Designing an antibody Fv against ThiamineS

The target is the ThiamineS protein from Eubacteriales.

Target sequence: MQIKIKVTGLLTEYFPVGKGILPLHIEKPLTIKEILKLIPLSHELVMTVLVNGQRQDLSYIPPDEAEIVLISPLAGG

Starting VH and VL, each numbered sequentially: VH: EVQLVQSGAEVKKPGSSVKVSCKASGGSFRKYQYSWVRQAPGQGLEWMGAIFLILESENYAQKFQGRVTITADESTSTAYMELSSLRSEDTAVYYCARARKLNSPFEYWGQGTLVTVSS VL: NFMLTQPHSVSESPGKTVTISCTRSSGNIGDYYVQWYQQRPGSAPTTVIYEDTKRPSGVPDRFSGSIDSSSNSASLTISGLKTEDEADYYCQSYESNYATIIFGGGTKLTVL

Modelled complex:
């Protein structure tokens, strides 16, 4: 199954903006917390997660083709 | 200007460990990705893993998972790579390399550290 | 993981053009940036192409990069070959997570 991860805020300075959404192929349904372990980002840096526009917690299991938006705190520096 | 200065060459016995250092100049150490890339004599480049402090992430090539540990000391702007259970196949030049962000090139490379593993 | 396959060696005469291929075994080559490095004996690699097609400052415009989605490959093209271009060349790209970095096997370019 395939998921799309989009980063926002200060995370955009460290993730590729020229290729857009980060497509992630997973073999089975996973929680948001498990999905975040597959990318080079500590889940502790994620303030809010939107799945298909809806706020979800780290235990949520997104469906196939879900768009996941990661919102970081605006802490400077 | 940015420089990556690595520790000196080492000769090791099989079964031991080696720890190579990479001191970065130029500031903002935590905002860059530092990778370790090795090259056996006459062979190609092989990525081992990376640390990215501002993202609080460490990632390793599957081949090295369990044998390699990458750490950093932000106060000294120094990245480290430790490879355990050394074998003769681990004889290589070990490079540190810096990238500005994910999906970006290695713009700066250390001078390389020769590690020789001999029986 | 995927592989990036390059020819082991290529050769061509001064003034001519050479193309070095880099074929991705799985996933789409166009979904991730391809970087190209030049390495001379005894030296660390240097970037000659980044982000598929871009040249760093100081790299001559006779170096160019391209992506071919139909063959799932990237190419480094060097026109107007000079003897100083004799080196090993590596392509490099990424897994879907951008955390795992893979190099091609490398290509030895001989300028005869």
């Amino acid at each position: 199954m395939q998921i799309k991860i989009k980063v926002t805020g200060l995370l955009t300075e460290y993730f590729p903006v020229g290729k857009g959404i980060l497509p992630l192929h997973i073999e089975k349904p996973l929680t948001i917390k498990e999905i975040l372990k597959l990318i080079p980002l500590s889940h502790e840096l994620v303030m809010t997660v939107l799945v298909n526009g809806q706020r979800q917690d780290l235990s949520y299991i997104p469906p196939d083709e879900a768009e996941i938006v990661l919102i970081s705190p605006l802490a400077g520096g | 200007e940015v420089q990556l200065v690595q520790s000196g060459a080492e000769v090791k016995k099989p079964g031991s460990s080696v720890k190579v250092s990479c001191k970065a100049s130029g500031g903002s150490f935590r905002k860059y990705q530092y990778s370790w890339v090795r090259q056996a004599p006459g062979q190609g480049l092989e990525w081992m893993g990376a640390i990215f402090l501002i993202l609080e992430s460490e990632n390793y090539a599957q081949k090295f998972q369990g044998r390699v540990t990458i750490t950093a000391d932000e106060s000294t702007s120094t990245a480290y790579m430790e490879l355990s259970s050394l074998r003769s196949e681990d004889t290589a030049v070990y490079y540190c390399a810096r990238a500005r962000k994910l999906n970006s090139p290695f713009e700066y490379w250390g001078q390389g550290t020769l590690v020789t593993v001999s029986s | 993981n995927f592989m990036l396959t390059q020819p082991h060696s290529v050769s061509e005469s001064p003034g001519k053009t050479v193309t070095i291929s880099c074929t991705r075994s799985s996933g789409n080559i166009g979904d991730y940036y391809v970087q190209w490095y030049q390495q001379r004996p005894g030296s660390a690699p240097t970037t000659v192409i980044y982000e598929d097609t871009k040249r760093p400052s100081g790299v001559p415009d006779r170096f160019s990069g391209s992506i071919d989605s139909s063959s799932n490959s990237a190419s480094l093209t060097i026109s107007g070959l000079k003897t100083e271009d004799e080196a090993d060349y590596y392509c490099q790209s990424y897994e879907s997570n951008y955390a795992t970095i893979i190099f091609g096997g490398g290509t030895k370019l001989t300028v005869l």

Every structure and binding outcome here is computed rather than measured.

Round 1 changes VL Asp31, which only grazes target Lys19. Is VL Asp31Arg likely to make the binder stickier?

Result: No, binding is likely unchanged. The arginine brushes target Lys19 and Pro23 without engaging either, which may be why reversing the charge matters so little. The starting sequence remains the working design.

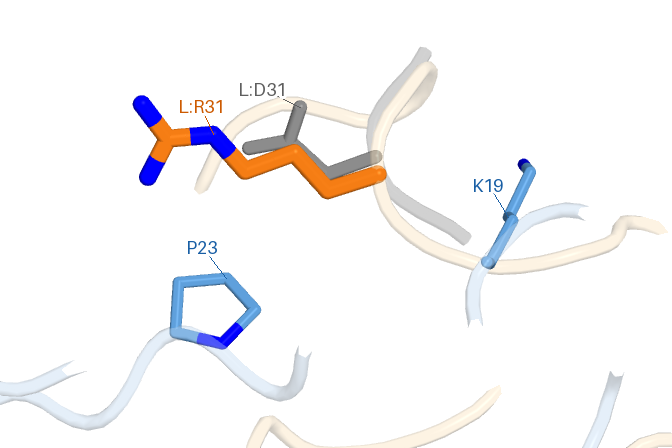
VL Asp31Arg beside target Lys19 and Pro23, with the old side chain in gray, the new one in orange and target residues in blue. Here and below, any dashes link polar atoms that lie close in one sampled model; some don't hold up in repeat predictions, and the text doesn't count them.

In round 2, VL Asp52, which forms a salt bridge with target Lys19, becomes glycine. Would Asp52Gly be expected to disrupt binding?

Result: No, predicted binding looks undisturbed. The salt bridge disappears, and contacts shuffle around VL Asn97 and Tyr98. The charge pair may be worth little because water competes for both partners. The change is not kept.

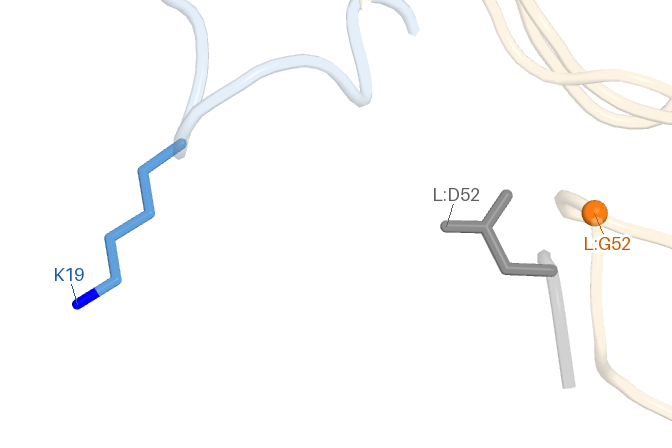
VL Asp52Gly with target Lys19.

Round 3 tries VL Gly30Glu, where the glycine backbone hydrogen-bonds to target Lys19. If built, would this variant be likely to beat the working design?

Result: Probably not; they are predicted to be even. Glutamate makes no lasting contact with the target, so this link to Lys19 also seems dispensable. Glycine stays.

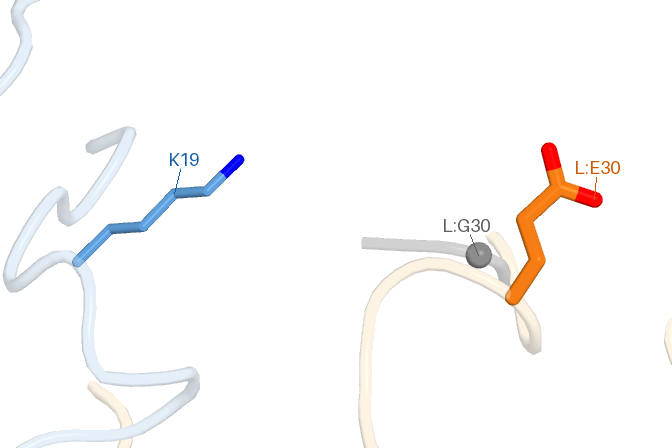
VL Gly30Glu with target Lys19.

Round 4 moves to VH Leu102 in CDR-H3, which rests against target Phe15 and Pro40 and shares a backbone hydrogen bond with target Tyr14. With Leu102Val, is predicted binding tightened or loosened?

Result: Seemingly neither. Valine keeps all of these contacts, suggesting that a smaller hydrophobic side chain can do the same job. The working design retains leucine.

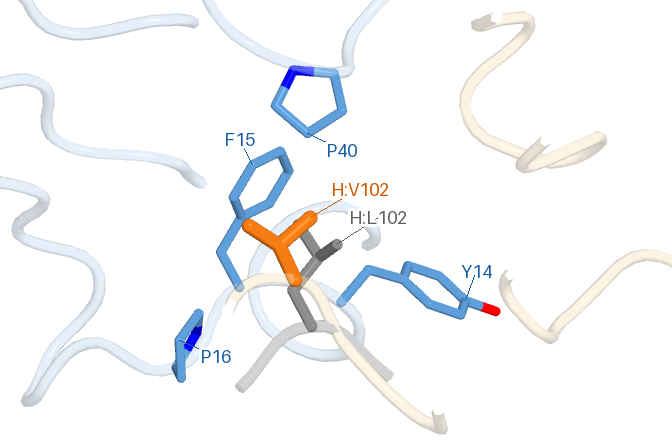
VH Leu102Val among target Tyr14, Phe15, Pro16 and Pro40.

Round 5 changes its neighbor, VH Asn103, which leans on target Pro16. Is Asn103Leu likely to make the binder stickier?

Result: No, it likely binds about as before. Leucine lies against the same proline, and a greasier contact there apparently adds nothing. The change is set aside.

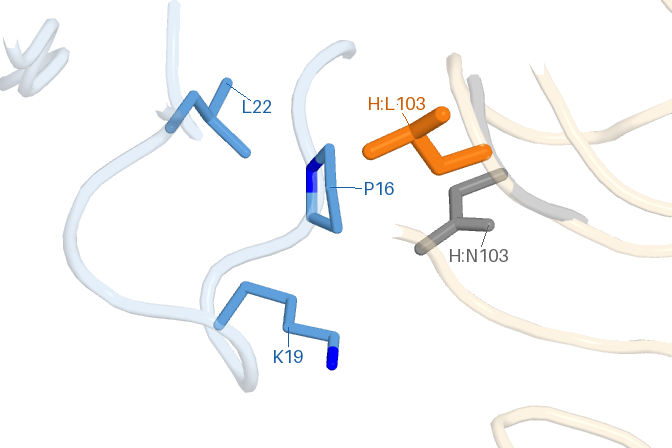
VH Asn103Leu near target Pro16, Lys19 and Leu22.

Round 6 removes that side chain from its place against target Pro16. Would VH Asn103Gly be expected to disrupt binding?

Result: No, it enhances predicted binding. Glycine has no stable contact of its own, but VL Tyr33 now reaches target Pro16, and VL Asn97 settles against target Leu38. Since asparagine and leucine perform alike, the gain may come from clearing space or freeing the backbone, letting neighboring loops fit more closely. VH Gly103 joins the working design.

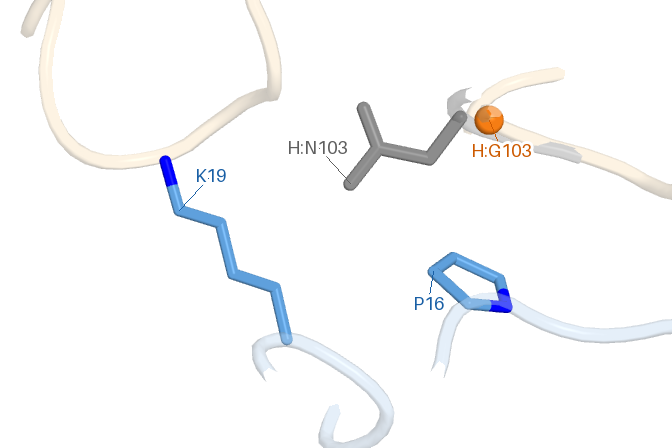
VH Asn103Gly near target Pro16 and Lys19.

Round 7 tests VH Phe52Gln in CDR-H2, where the phenylalanine ring lies against target Tyr14. Would this variant, if made, be likely to outbind the working design?

Result: Probably not; it is predicted to fall short. Glutamine hardly reaches the tyrosine, and VL contacts with target Pro23 and Ile39 are also lost. A flexible polar side chain is probably a poor substitute for one aromatic ring against another. Phenylalanine stays.

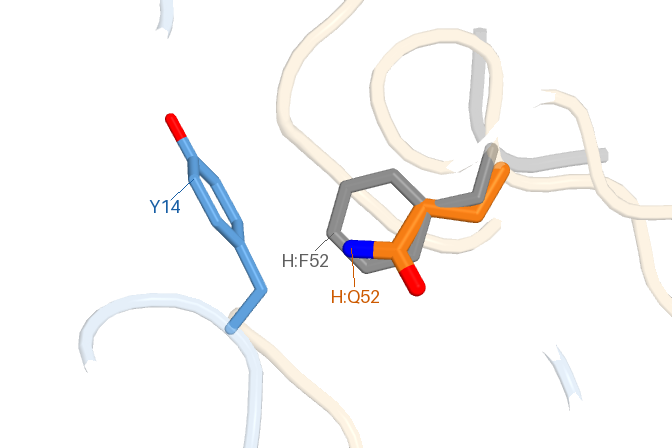
VH Phe52Gln with target Tyr14.

Round 8 returns to VH Leu102, with its backbone bond to target Tyr14 and its side chain against Phe15 and Pro40. Does Leu102Arg tighten or loosen modelled binding?

Result: It loosens it, by the look of the model. Arginine keeps the target Tyr14 and Phe15 contacts and hydrogen-bonds to the backbone of Ile39 and Pro40. However, the packing against Pro40 goes, and VL Asn97 loses hold of target Leu38. Given that valine is tolerated, the likely problem is a long, charged side chain in a nonpolar spot. The change is dropped.

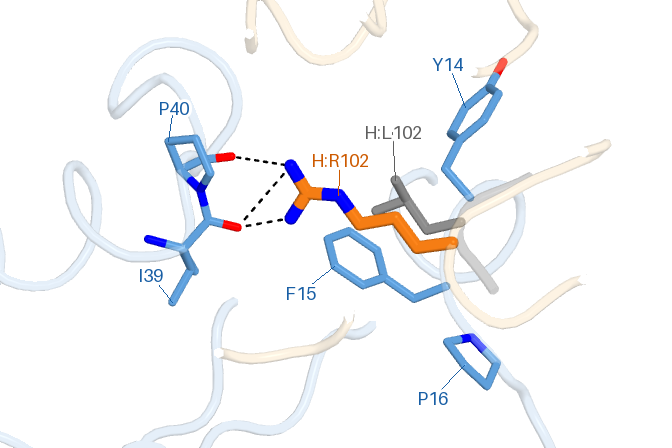
VH Leu102Arg among target Tyr14, Phe15, Pro16, Ile39 and Pro40.

Round 9 combines VH Arg100His, VL Ser96Trp and VL Asn97Leu. The arginine skims target Glu13, and the serine skims target Pro23 and Leu24. The asparagine sits against target Leu38 and Ile39, hydrogen-bonding to the Leu38 backbone. Is the combination likely to make the binder stickier?

Result: No, it is likely far less sticky, and is discarded. No reliable bound arrangement emerges, so there are no new contacts to interpret. Tryptophan may be too bulky, and leucine cannot form side-chain hydrogen bonds, but no single change can be blamed.

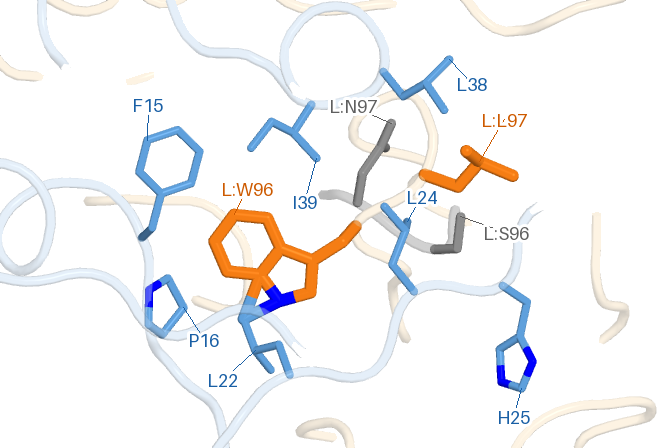
VL Ser96Trp and Asn97Leu near target Phe15, Leu24, Leu38 and Ile39.

Round 10 changes only VL Ser96, the CDR-L3 residue lightly touching target Pro23 and Leu24. Would Ser96Leu be expected to disrupt binding?

Result: No, it greatly enhances predicted binding. Leucine reaches a hydrophobic patch formed by target Ile5, Pro16, Leu24 and Ile39. VH contacts shift too: Phe52, Leu55 and Asn59 engage target Pro40, while some links to target Tyr14 and Phe15 disappear. The gain probably comes from covering nonpolar surface that the small, polar serine leaves unused. VL Leu96 is carried forward.

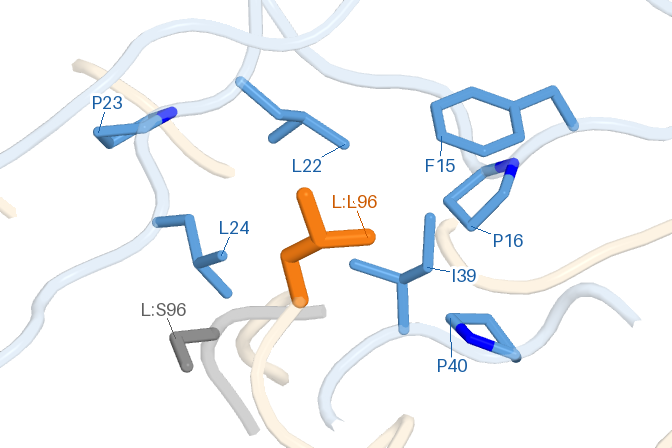
VL Ser96Leu among target Phe15, Pro16, Pro23, Leu24 and Ile39.

Round 11 brings together VH Gly103Phe, VL Tyr32Val and VL Asn97Met. The glycine just brushes target Val17. The tyrosine covers target Leu22 and Pro23 while its backbone bonds to Lys19, and the asparagine now meets target Leu24 and hydrogen-bonds to the His25 backbone. If built, would this variant be likely to beat the working design?

Result: Probably not; it is predicted to fall far short. Phenylalanine contacts target Pro16 and Leu22 and methionine finds Leu38, but valine only grazes Lys19. Losing the aromatic ring, losing the His25 bond and refilling the space at VH 103 could each contribute. None of the changes is kept.

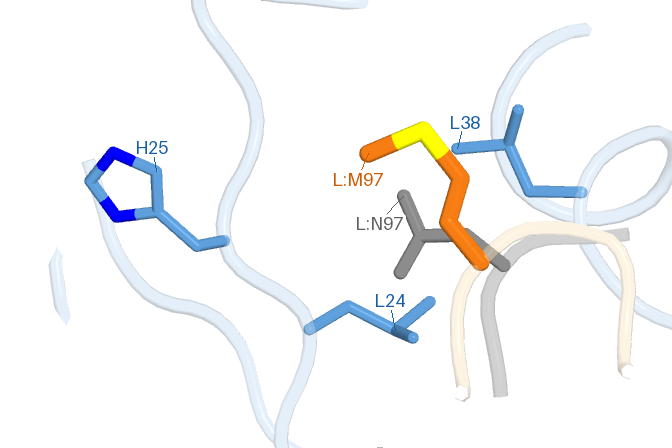
VL Asn97Met with target Leu24, His25 and Leu38.

Round 12 tries VH Glu56Gly, VH Leu102Trp and VL Tyr98Arg. The glutamate touches target Leu45 and lies near the similarly negative Glu44. The leucine now rests on target Pro16 and shares a backbone bond with Val17, while the tyrosine holds target Leu38 through packing and a backbone bond. Is predicted binding tightened or loosened?

Result: Loosened, judging by the model. Glycine makes only faint contact, and arginine keeps the backbone bond to target Leu38 but loses the packing. Tryptophan meets target Phe15 and Pro40, its backbone bonding to Tyr14. Lost packing or added bulk may outweigh any relief from charge repulsion, though the effects cannot be separated. The working design stands.

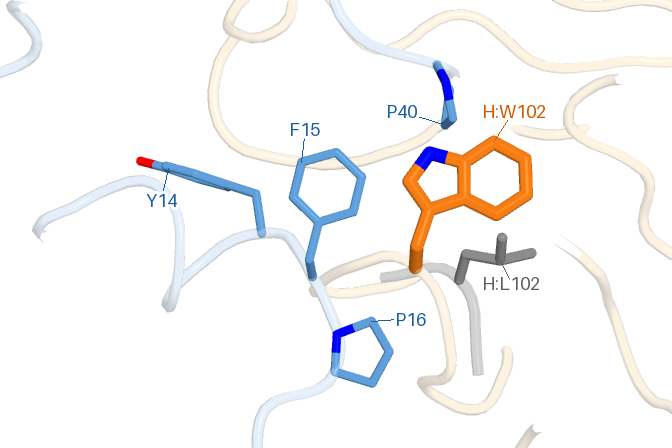
VH Leu102Trp among target Tyr14, Phe15, Pro16 and Pro40.

Round 13 combines VH Glu56Arg, VL Tyr32Trp and VL Ala99Gly. The glutamate sits by target Glu44 and Leu45, the tyrosine contacts target Lys19, Leu22 and Pro23, and the alanine touches target Pro40. Are these changes likely to make the binder stickier?

Result: Yes, likely stickier. Arginine forms a salt bridge with target Glu44 and lies along Ser42 and Leu45. Tryptophan spans target Pro16, Leu22 and Pro23, without the backbone bond to Lys19, while glycine only skims Leu38 and Pro40. Turning repulsion into attraction and widening the aromatic surface are plausible reasons, but neither is tested alone. VH Phe52 also returns to target Tyr14, which explains little because it does so in rounds 11 and 12 as well. All three changes enter the working design.

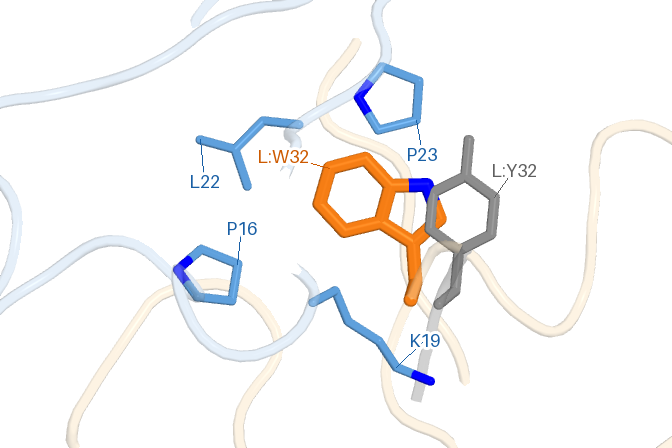
VL Tyr32Trp with target Pro16, Lys19, Leu22 and Pro23.

Round 14 revisits VL Leu96, now nestled among target Ile5, Phe15, Leu24, Ile39 and Pro40. Would Leu96Met be expected to disrupt binding?

Result: No, modelled binding looks undisturbed. Methionine trades target Ile5 for Leu22 and keeps the rest, suggesting that either medium-sized hydrophobic side chain suits the patch. Leucine stays.

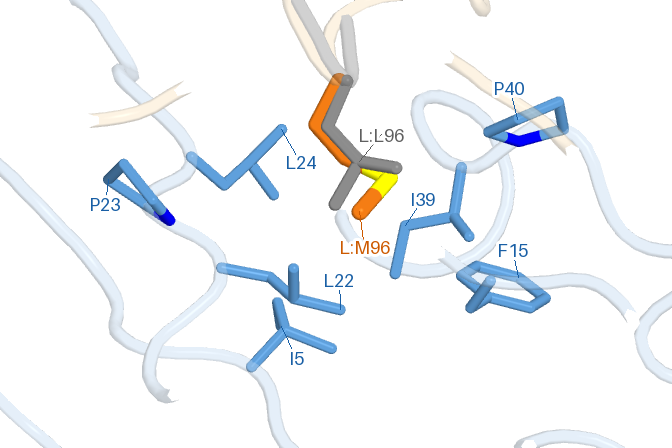
VL Leu96Met among target Ile5, Phe15, Leu22, Leu24, Ile39 and Pro40.

Round 15 repeats VL Gly30Glu on the current working design, where the glycine backbone still bonds to target Lys19. If built, would this variant be likely to bind better?

Result: Probably not; the prediction puts them level. This time glutamate preserves the backbone bond. The outcome is the same with or without it, so the bond seems to count for little. Glycine is retained.

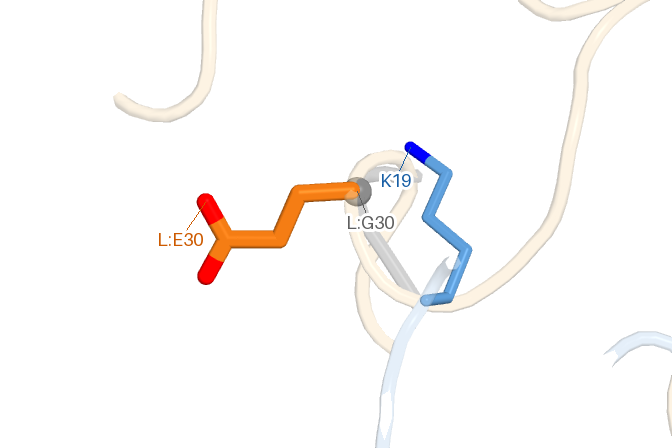
VL Gly30Glu beside target Lys19.

The best design overall is the one from round 13, predicted to bind far better than the start and with a confidently modelled interface. It carries VH Glu56Arg and Asn103Gly, together with VL Tyr32Trp, Ser96Leu and Ala99Gly.

Final sequences: VH: EVQLVQSGAEVKKPGSSVKVSCKASGGSFRKYQYSWVRQAPGQGLEWMGAIFLILRSENYAQKFQGRVTITADESTSTAYMELSSLRSEDTAVYYCARARKLGSPFEYWGQGTLVTVSS VL: NFMLTQPHSVSESPGKTVTISCTRSSGNIGDWYVQWYQQRPGSAPTTVIYEDTKRPSGVPDRFSGSIDSSSNSASLTISGLKTEDEADYYCQSYELNYGTIIFGGGTKLTVL

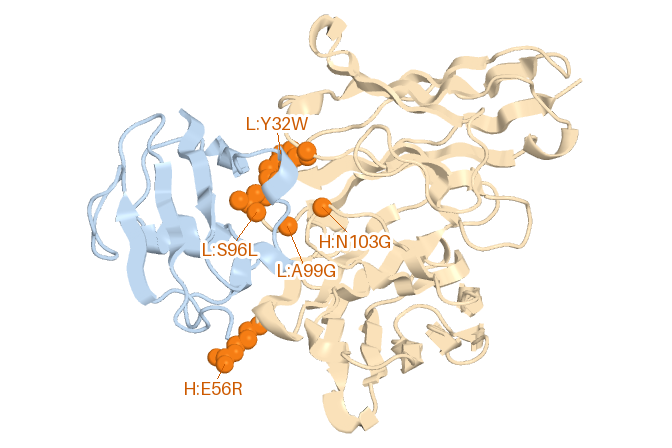
The whole final complex, with the target in pale blue, the binder in pale orange and side chains that differ from the start as orange spheres.

Against this target, the predictions chiefly favor well-fitted hydrophobic contact. The clearest case is leucine or methionine at VL 96, facing target Phe15, Leu24, Ile39 and Pro40. They also favor an aromatic ring at VH 52, a modest nonpolar side chain at VH 102, and glycine at VH 103. VH Ile54 and Leu55 add to the packing around target Tyr14, although neither is varied.

With less certainty, because the evidence comes from combined changes, the predictions favor a positive charge at VH 56 opposite target Glu44 and a broad aromatic at VL 32 over target Pro16, Leu22 and Pro23. The same caution applies to keeping VL Asn97 and Tyr98, which hydrogen-bond to the target backbone at His25 and Leu38.

Changes at VL 30, 31 and 52, around target Lys19, make little computed difference. What the predictions discourage is replacing the VH 52 ring with a polar side chain, putting arginine into the nonpolar site at VH 102, and adding bulky rings to the CDR3 loops while stripping away established contacts.